Reshaping a minibinder against a putative bacterial pre-16S rRNA nuclease

The starting design is a 70-residue helical minibinder that lays its first two helices against the target, a putative pre-16S rRNA nuclease from bacteria. All structures and binding outcomes here are computed, and none is measured.

Target sequence: MGILAIDFGLKRIGIAGSDDLGIASHPVKLLFNDSKEEYFDDILSIIGEREPDLILVGLPIKDDGRLKIQTDIENFAKKLMKLTSIKVTYWNENFTSKEADEILIKMNVSRKKRKSFQDMLAACLIIDSYLRSQK

Starting binder: QTAIERKILEILEFFLDEFEEAAKDEEKREEALELLDIAVDFFEEFLKNVHDPETERLFRRFVSLRDRLQ

Computed backbone of the complex, before any changes:
């Protein structure tokens, strides 16, 4: 089962994929998000090359004051659903953020640097979180 | 924990390749430098926990790229 995960951010879009065995995640592409939405061409090309069975879109659970990005993520996912026949499902990004924090706390990384770097890790952690939930 | 550290290194190596490519595009260079600064700061802290020559070599590549783009 091949999985593709997308972390849609206002400035950047992270894309990760699973291996063919569905055991591990790896980064695939980092795209820059601009108002032209040219990243859809890149995403569709990646989907064509990898032929995933499932696409996960990270979606944070509501946690006061951070809801602005949620509408942008939902609009992105709805457009993607119209452009591909591959199943698109939301995945809880807050769960992956907590897991990343636990890892980075063990490495004694400062709180400011943890938050800044978590956005760069998110797509891989979405896949890892999903795979753990399927056990 | 070693598996988690290897995952982080894989992601960092991927980002270095992406930053090098993005930096070739004048429109993307400024954002690539912003991301690179964040990655260098994180990698410096990460090195305190992972002590091997290959990891240090990768870190030096990050710093070298940042210095060239400034």
């Amino acid at each position: 089962m091949g999985i593709l995960a997308i972390d849609f951010g206002l400035k950047r879009i992270g894309i990760a994929g699973s291996d063919d065995l569905g055991i591990a995640s790896h980064p695939v592409k980092l795209l820059f998000n601009d108002s032209k939405e040219e990243y859809f061409d890149d995403i569709l090309s990646i989907i064509g090359e990898r032929e995933p069975d499932l696409i996960l879109v990270g979606l944070p659970i509501k946690d006061d004051g951070r809801l602005k990005i949620q509408t942008d993520i939902e609009n992105f996912a709805k457009k993607l659903m119209k452009l591909t026949s591959i199943k698109v499902t939301y995945w809880n990004e807050n769960f992956t953020s907590k897991e990343a924090d636990e890892i980075l706390i063990k490495m004694n990384v400062s709180r400011k640097k943890r938050k800044s770097f978590q956005d760069m890790l998110a797509a891989c952690l979405i896949i890892d979180s999903y795979l753990r939930s399927q056990k | 924990q070693t598996a988690i550290e290897r995952k982080i290194l894989e992601i960092l190596e991927f980002f270095l390749d992406e930053f090098e490519e993005a930096a070739k595009d004048e429109e993307k260079r400024e954002e690539a430098l912003e991301l690179l600064d964040i990655a260098v700061d994180f990698f410096e802290e990460f090195l305190k926990n992972v002590h091997d020559p290959e990891t240090e070599r990768l870190f030096r590549r990050f710093v070298s790229l940042r210095d060239r783009l400034q």

On binder helix 1, Ile8, Ile11, Leu12 and Phe15 meet a hydrophobic target surface that includes Met107, Phe117, Met120 and Leu121, while Lys7, Glu10 and Phe14 follow the target strand from Ser25 to Lys29. On helix 2, Phe42 and Phe46 cover the area around target Leu104 and Met107, and Glu45 pairs with target Lys113. Residues in and near the loop between these helices touch target Phe32. Each mutant is built on the best design so far, the current lead, and compared with it.

1. With Lys7Gln, predicted affinity is about maintained. Binder Lys7 hydrogen-bonds to target Ser25, including its backbone, and glutamine bonds to Ser25 and target Asp128. One polar side chain seems able to stand in for another here, but with no gain the starting design stays the lead.

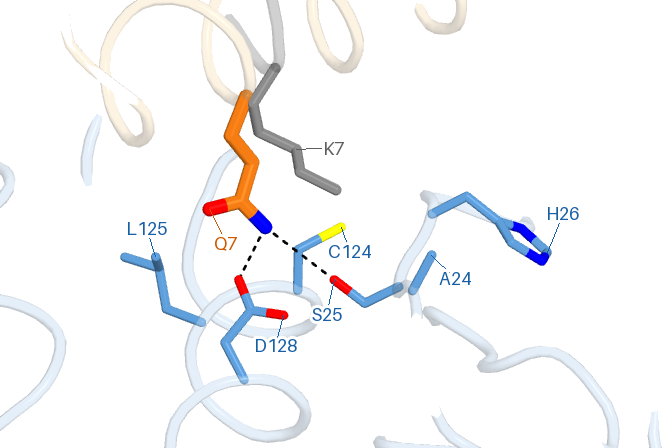
Lys7Gln near target Ser25, His26 and Asp128, with the old side chain gray, the new one orange and target residues blue. Only one of the repeated predictions is pictured each time, with dashes for its possible hydrogen bonds; the text counts only contacts that most of the models share.

2. Carrying Ile8Arg + Asp41Ser, the binder is probably weaker than the current lead. Ile8 rests on target Met107 and Asp41 on target Lys113, and the mutant cannot be placed reliably. A charge on a hydrophobic patch could be the cost, as could losing an acid beside a lysine. Neither substitution is kept.

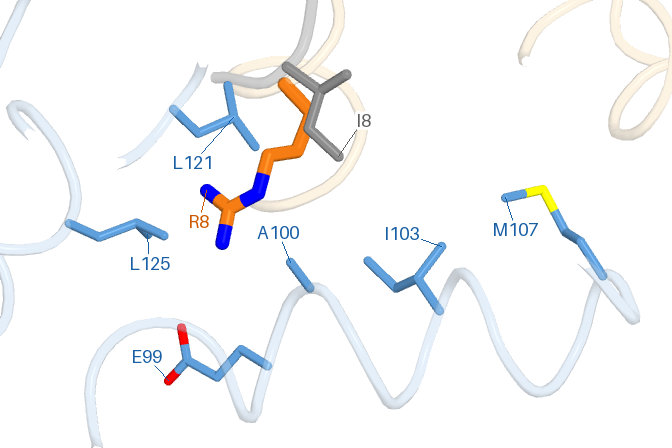
Ile8Arg with target Ile103, Met107 and Leu121.

3. When Ile11Leu + Ala39Arg is introduced, the modelled complex is weaker, with no dependable arrangement. Ile11 sits among target Pro27, Leu121 and Cys124, while Ala39 on helix 2 only grazes target Met120. Leucine's different branching may fit poorly, or arginine may be too large for the alanine's space. The lead is unchanged.

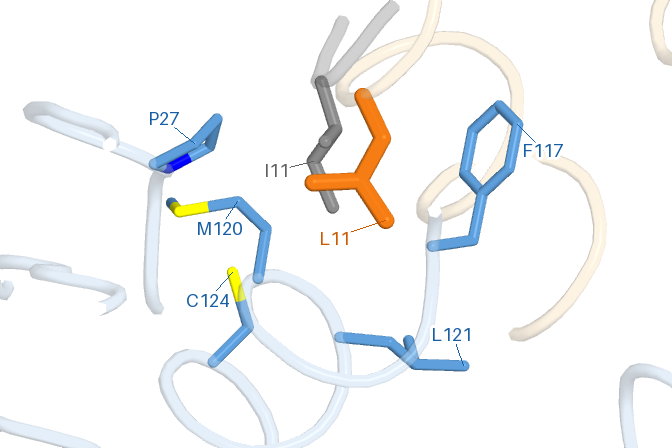
Ile11Leu among target Pro27, Phe117, Met120, Leu121 and Cys124.

4. Following Ile8Asn + Glu18Ser, the binder is expected to bind more weakly, and its position becomes uncertain. Glu18, on helix 1, only brushes target Lys29 and Leu30, so I suspect the polar amide replacing Ile8 against target Met107, though this pair cannot establish that. Both are dropped.

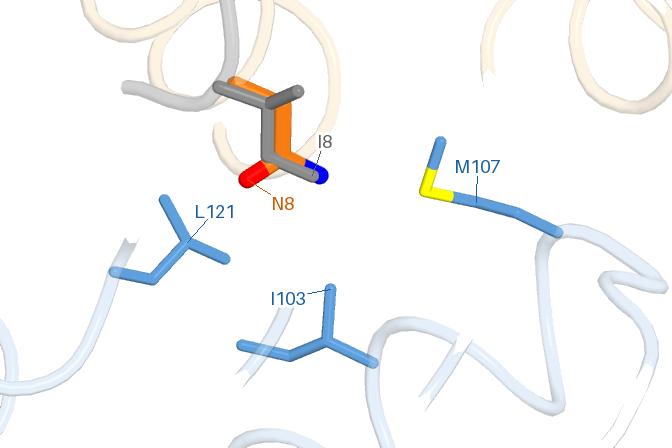
Ile8Asn near target Ile103, Met107 and Leu121.

5. The Leu35Asp variant is predicted to be a stronger binder and becomes the current lead. Leu35 on helix 2 lies against target Arg12 and Phe32, whereas aspartate has no consistent partner. Elsewhere, binder Phe14 gains target Met120 and Phe15 gains target Ser116, while Glu5, Glu31 and Asn49 lose contacts. The local contacts don't explain the gain, which may come from the binder settling differently.

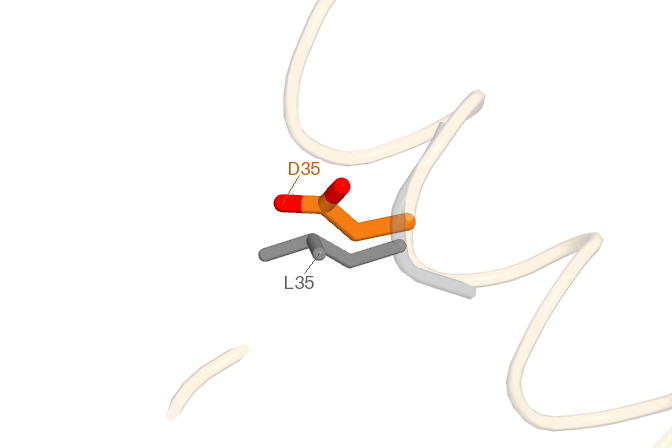
Leu35Asp, with the old binder laid onto the new pose and no target residue close enough to draw.

6. Glu18Tyr + Phe46Tyr worsens predicted affinity and leaves no trustworthy pose. Glu18 lightly touches target Lys29, and Phe46 leans on target Met107. The first substitution trades an acid beside a lysine for a bulky ring, and the second adds a hydroxyl to a nonpolar contact. Either could hurt, and neither carries forward.

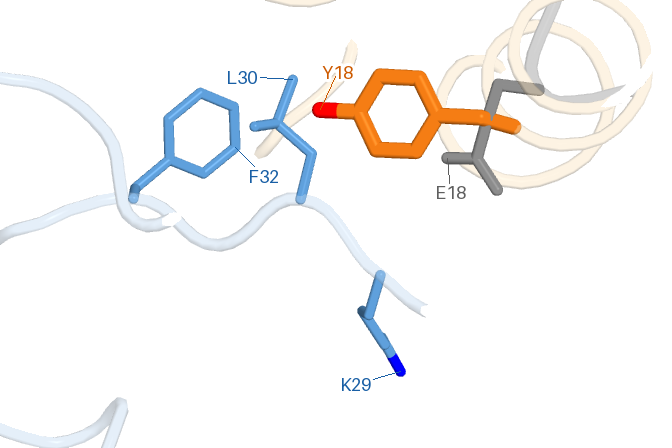
Glu18Tyr beside target Lys29, Leu30 and Phe32.

7. Carrying Leu12Ile + Asp41Tyr + Phe42Met, the binder is probably weaker than the current lead, which stays. Leu12 and Phe42 both contact target Phe117, Phe42 also covers target Leu104 and Val109, and Asp41 forms a salt bridge with target Lys113. The mutant has no reliable placement, plausibly because it alters hydrophobic fit and removes a charge pair at once.

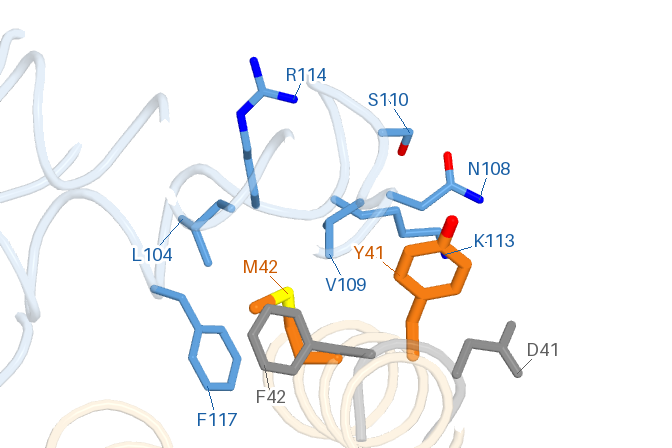
Phe42Met and Asp41Tyr with target Leu104, Val109, Lys113 and Phe117.

8. When Phe14Asn + Asp41Val + Asn49His is introduced, the computed complex is weaker and its geometry uncertain. Phe14 spans target Pro27, Val28, Lys29 and Met120, a surface that a small amide could hardly cover. Valine cannot keep the Asp41 salt bridge to target Lys113 either, while Asn49 has only a glancing contact with target Met107 to lose. All are discarded.

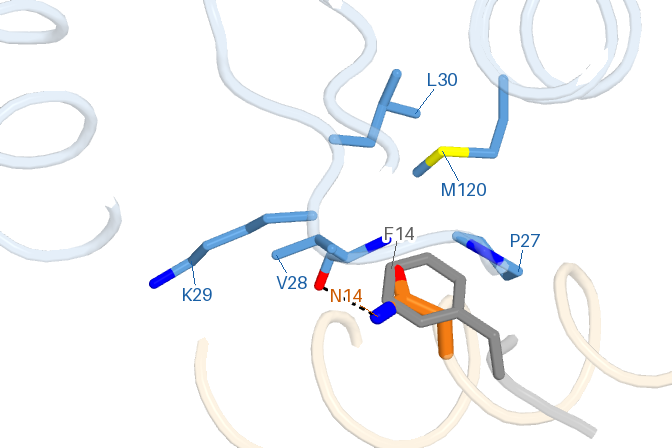
Phe14Asn with target Pro27, Val28, Lys29 and Met120.

9. Following Ile11Ser + Asp41Glu, predicted binding is weaker, without a credible pose, so the lead stands. Ile11 is now surrounded by target Pro27, Phe117, Met120 and Leu121, where serine would probably leave a gap. Glutamate keeps the charge that pairs with target Lys113, making serine the likelier culprit, though the acid's extra length may matter too.

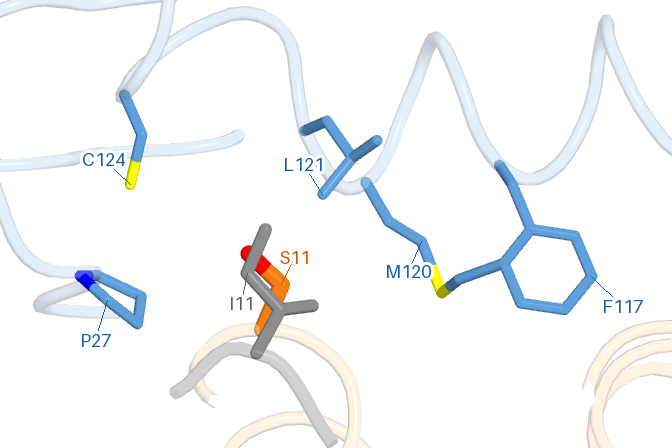
Ile11Ser among target Pro27, Phe117, Met120 and Leu121.

10. The Ile8Gln variant is a weaker binder than the current lead in the prediction and is set aside. Ile8 contacts target Met107 and Phe117, and with glutamine the complex cannot be modelled confidently. This substitution isolates position 8 and agrees with the arginine and asparagine mutants, suggesting that the spot needs a nonpolar side chain.

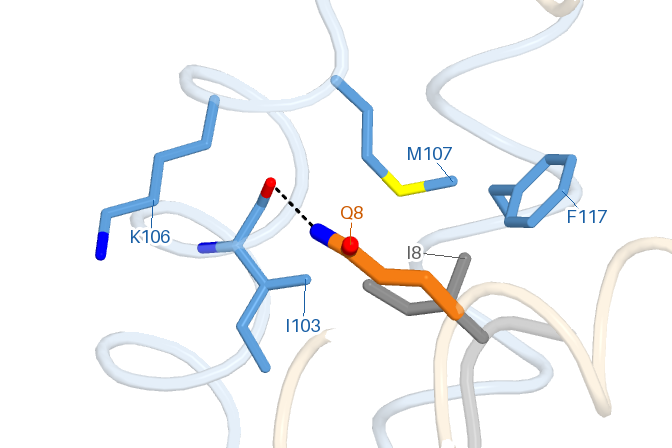
Ile8Gln near target Ile103, Met107 and Phe117.

11. Glu27Arg leaves predicted affinity about where it is. Neither glutamate nor arginine keeps a lasting target contact from this binder loop position, which may be why reversing the charge matters so little. The lead keeps its glutamate.

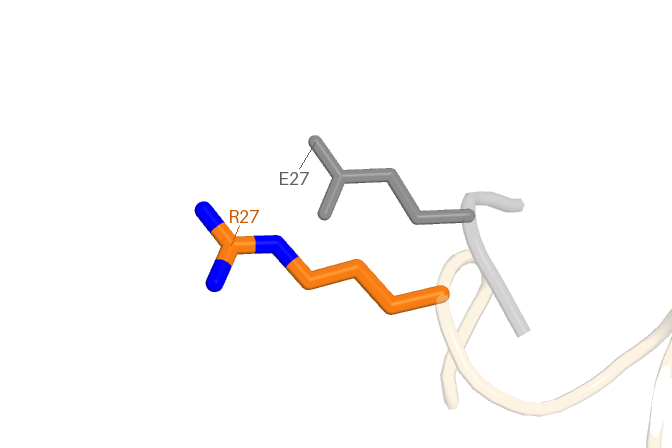
Glu27Arg, with no target residue near enough to draw.

12. Carrying Glu27Arg + Lys28Phe + Ile38Asn, the binder is probably stronger, and this mutant becomes the current lead. Loop positions 27 and 28 had no steady partners, but Arg27 now forms salt bridges with target Asp34 and Glu38, and Phe28 lies against target Phe32 and Asp34. On helix 2, Asn38 touches target Lys113 as isoleucine did. Binder Glu18 also engages target Lys29 and the Leu30 backbone. Since Glu27Arg alone made little difference, the gain seems to need at least one companion, perhaps the phenylalanine holding the loop within reach of the acids.

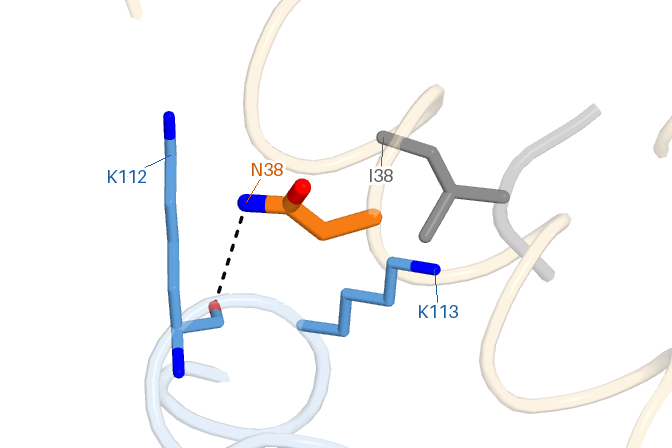
Ile38Asn beside target Lys112 and Lys113.

13. When Ile11Met + Arg27Asn + Phe28Asn is introduced, the modelled complex is much weaker, and the mutant is dropped. Met11 keeps isoleucine's contacts with target Phe117, Met120 and Leu121 and adds Pro27. Both asparagines, however, let go of the target, and binder Glu18 loses its packing with target Lys29 and its bond to the Leu30 backbone. That points toward the loop, without clearing methionine.

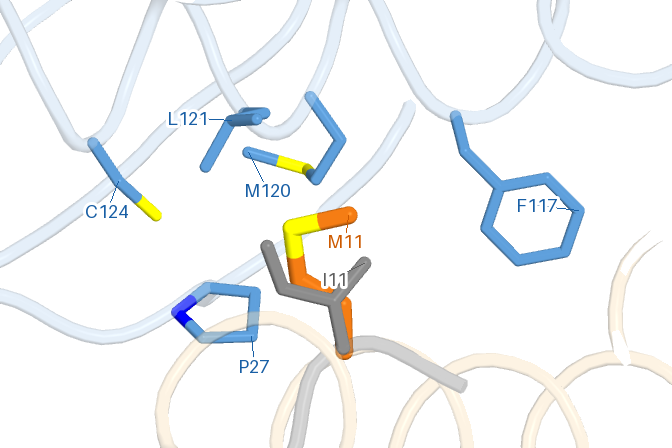
Ile11Met among target Pro27, Phe117, Met120 and Leu121.

14. Following Glu18Asp + Asn38Leu, the binder is expected to bind more weakly, so neither is kept. Glu18 pairs with target Lys29 and hydrogen-bonds to the Leu30 backbone, while aspartate, apparently too short, only brushes Leu30. Leu38 trades asparagine's contact with target Lys113 for faint ones with Lys112, Lys113 and Ser116, and the Asp41 salt bridge to Lys113 disappears too.

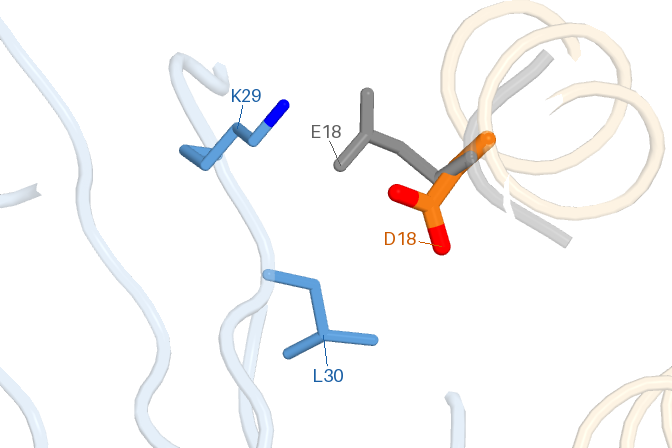
Glu18Asp next to target Lys29 and Leu30.

15. The Phe15Gln + Glu31Arg variant is predicted to be a far stronger binder and takes over as the current lead. Phe15 covered target Leu30, Ser116, Phe117 and Met120, whereas glutamine hydrogen-bonds to Ser116 and still touches Phe117. On helix 2, Arg31 retains glutamate's contact with target Phe32 and also bonds to the backbone of target Lys11 and Asn33. Binder Asp35 reaches target Ser116 and Asn38 reaches Lys112, although Ile4, Ile8 and Ala22 give up contacts. Well-placed hydrogen bonds may outweigh the lost hydrophobic cover, but neither substitution is tested alone.

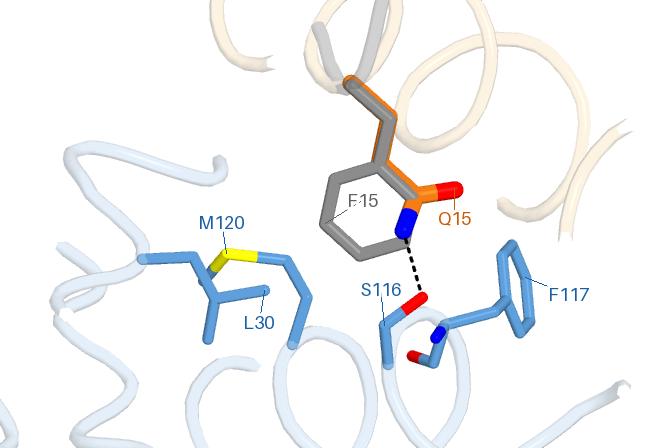
Phe15Gln with target Leu30, Ser116, Phe117 and Met120.

16. Glu18Tyr + Asn38Gln sharply worsens predicted affinity. Tyr18 rests on target Leu30 and Phe32 but gives up glutamate's Lys29 salt bridge and Leu30 backbone bond. Gln38 only skims target Lys112 and Lys113, which asparagine contacts properly, along with Lys115 and Ser116. Binder Glu45 replaces Asp41 as the partner of Lys113. The new ring contacts seem a poor trade for the polar ones, and the lead holds.

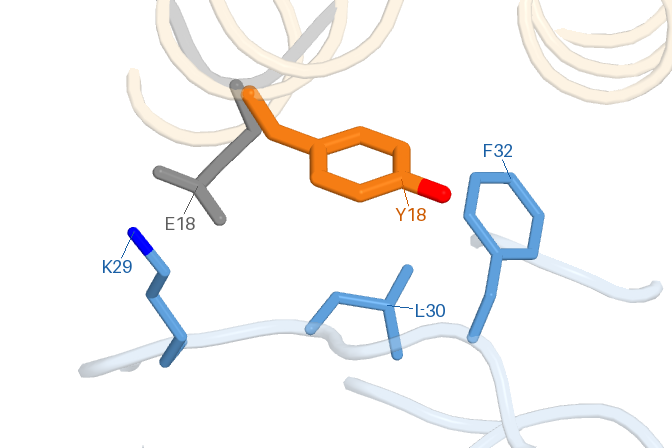
Glu18Tyr with target Lys29, Leu30 and Phe32.

17. Carrying Leu12Val + Gln15Tyr + Ala22Gln, the binder is probably much weaker than the current lead, which is retained. Valine loses leucine's hold on target Phe117. Tyr15 exchanges target Ser116 and Phe117 for Leu30 and Met120, bonding to the Met120 backbone. Gln22, late in helix 1, turns a faint contact with target Phe32 into a firm one and bonds to the Leu30 backbone. Binder Ile11 also leaves Phe117 and Met120, so the new bonds may be unable to offset a helix displaced from the hydrophobic patch.

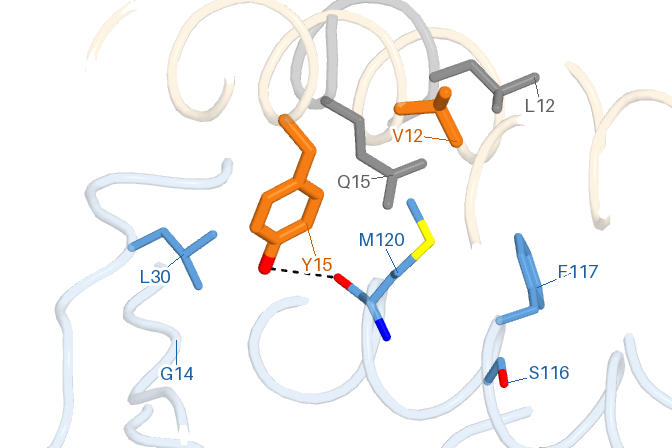
Gln15Tyr and Leu12Val with target Leu30, Ser116, Phe117 and Met120.

18. When Phe14Val + Arg31Gln is introduced, the computed complex is weaker, and both are rejected. Valine keeps target Pro27 and Lys29 but loses Val28 and Met120. Glutamine stays on target Phe32 without arginine's bonds to the Lys11 and Asn33 backbone, and binder Glu18 loses its bond to target Leu30. Both replacements are shorter, so lost reach is a reasonable explanation.

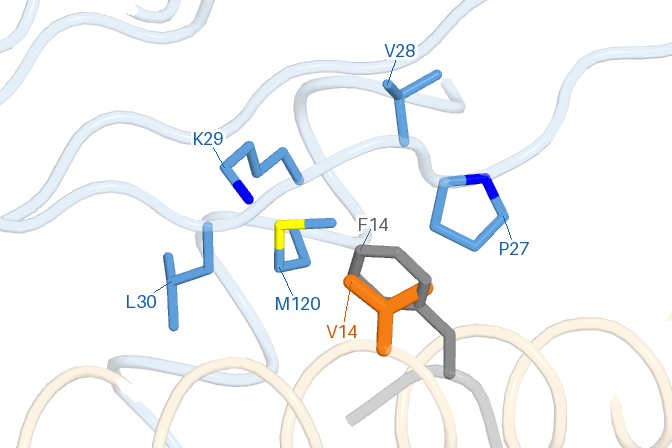
Phe14Val with target Pro27, Val28, Lys29 and Met120.

The best design overall is mutant 15, carrying Phe15Gln + Glu27Arg + Lys28Phe + Glu31Arg + Leu35Asp + Ile38Asn. It is predicted to bind far better than the starting design, with a confidently modelled interface.

Final binder: QTAIERKILEILEFQLDEFEEAAKDERFRERALEDLDNAVDFFEEFLKNVHDPETERLFRRFVSLRDRLQ

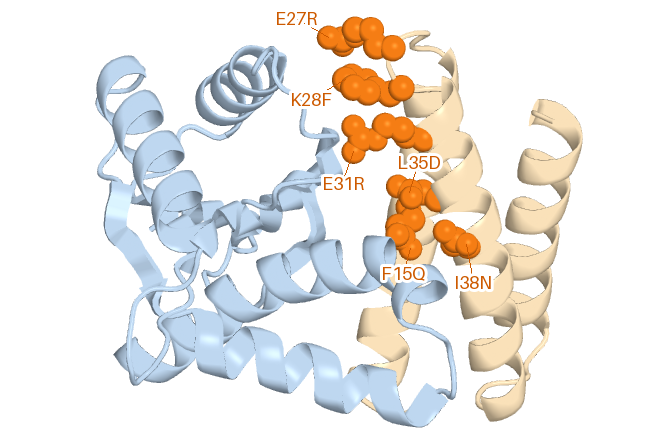
The whole final complex, with the target pale blue, the binder pale orange and side chains that differ from the start as orange spheres.

For this target, the predictions favor a hydrophobic center: binder Ile8, Ile11, Leu12 and Phe42 around target Phe117, Phe46 on target Met107, and a large ring at position 14 spanning target Pro27 to Lys29 and Met120. Around it they favor polar side chains with suitable reach, namely Gln15 for target Ser116, Glu18 for Lys29 and the Leu30 backbone, and Arg31 for the Lys11 and Asn33 backbone. Near the binder loop, Phe28 meets target Phe32 and Arg27 pairs with target Glu38. On helix 2, Asn38 and Asp41 suit target Lys112 and Lys113, and Asp35 ends up paired with target Arg12.

The models argue against polar residues at binder position 8, shrinking positions 11, 12 or 14, replacing Glu18 with something shorter or aromatic, and stripping the loop of its arginine and ring. Only Leu35Asp and the cost of Ile8Gln are shown to matter as single substitutions, so the other preferences are inferences from combinations.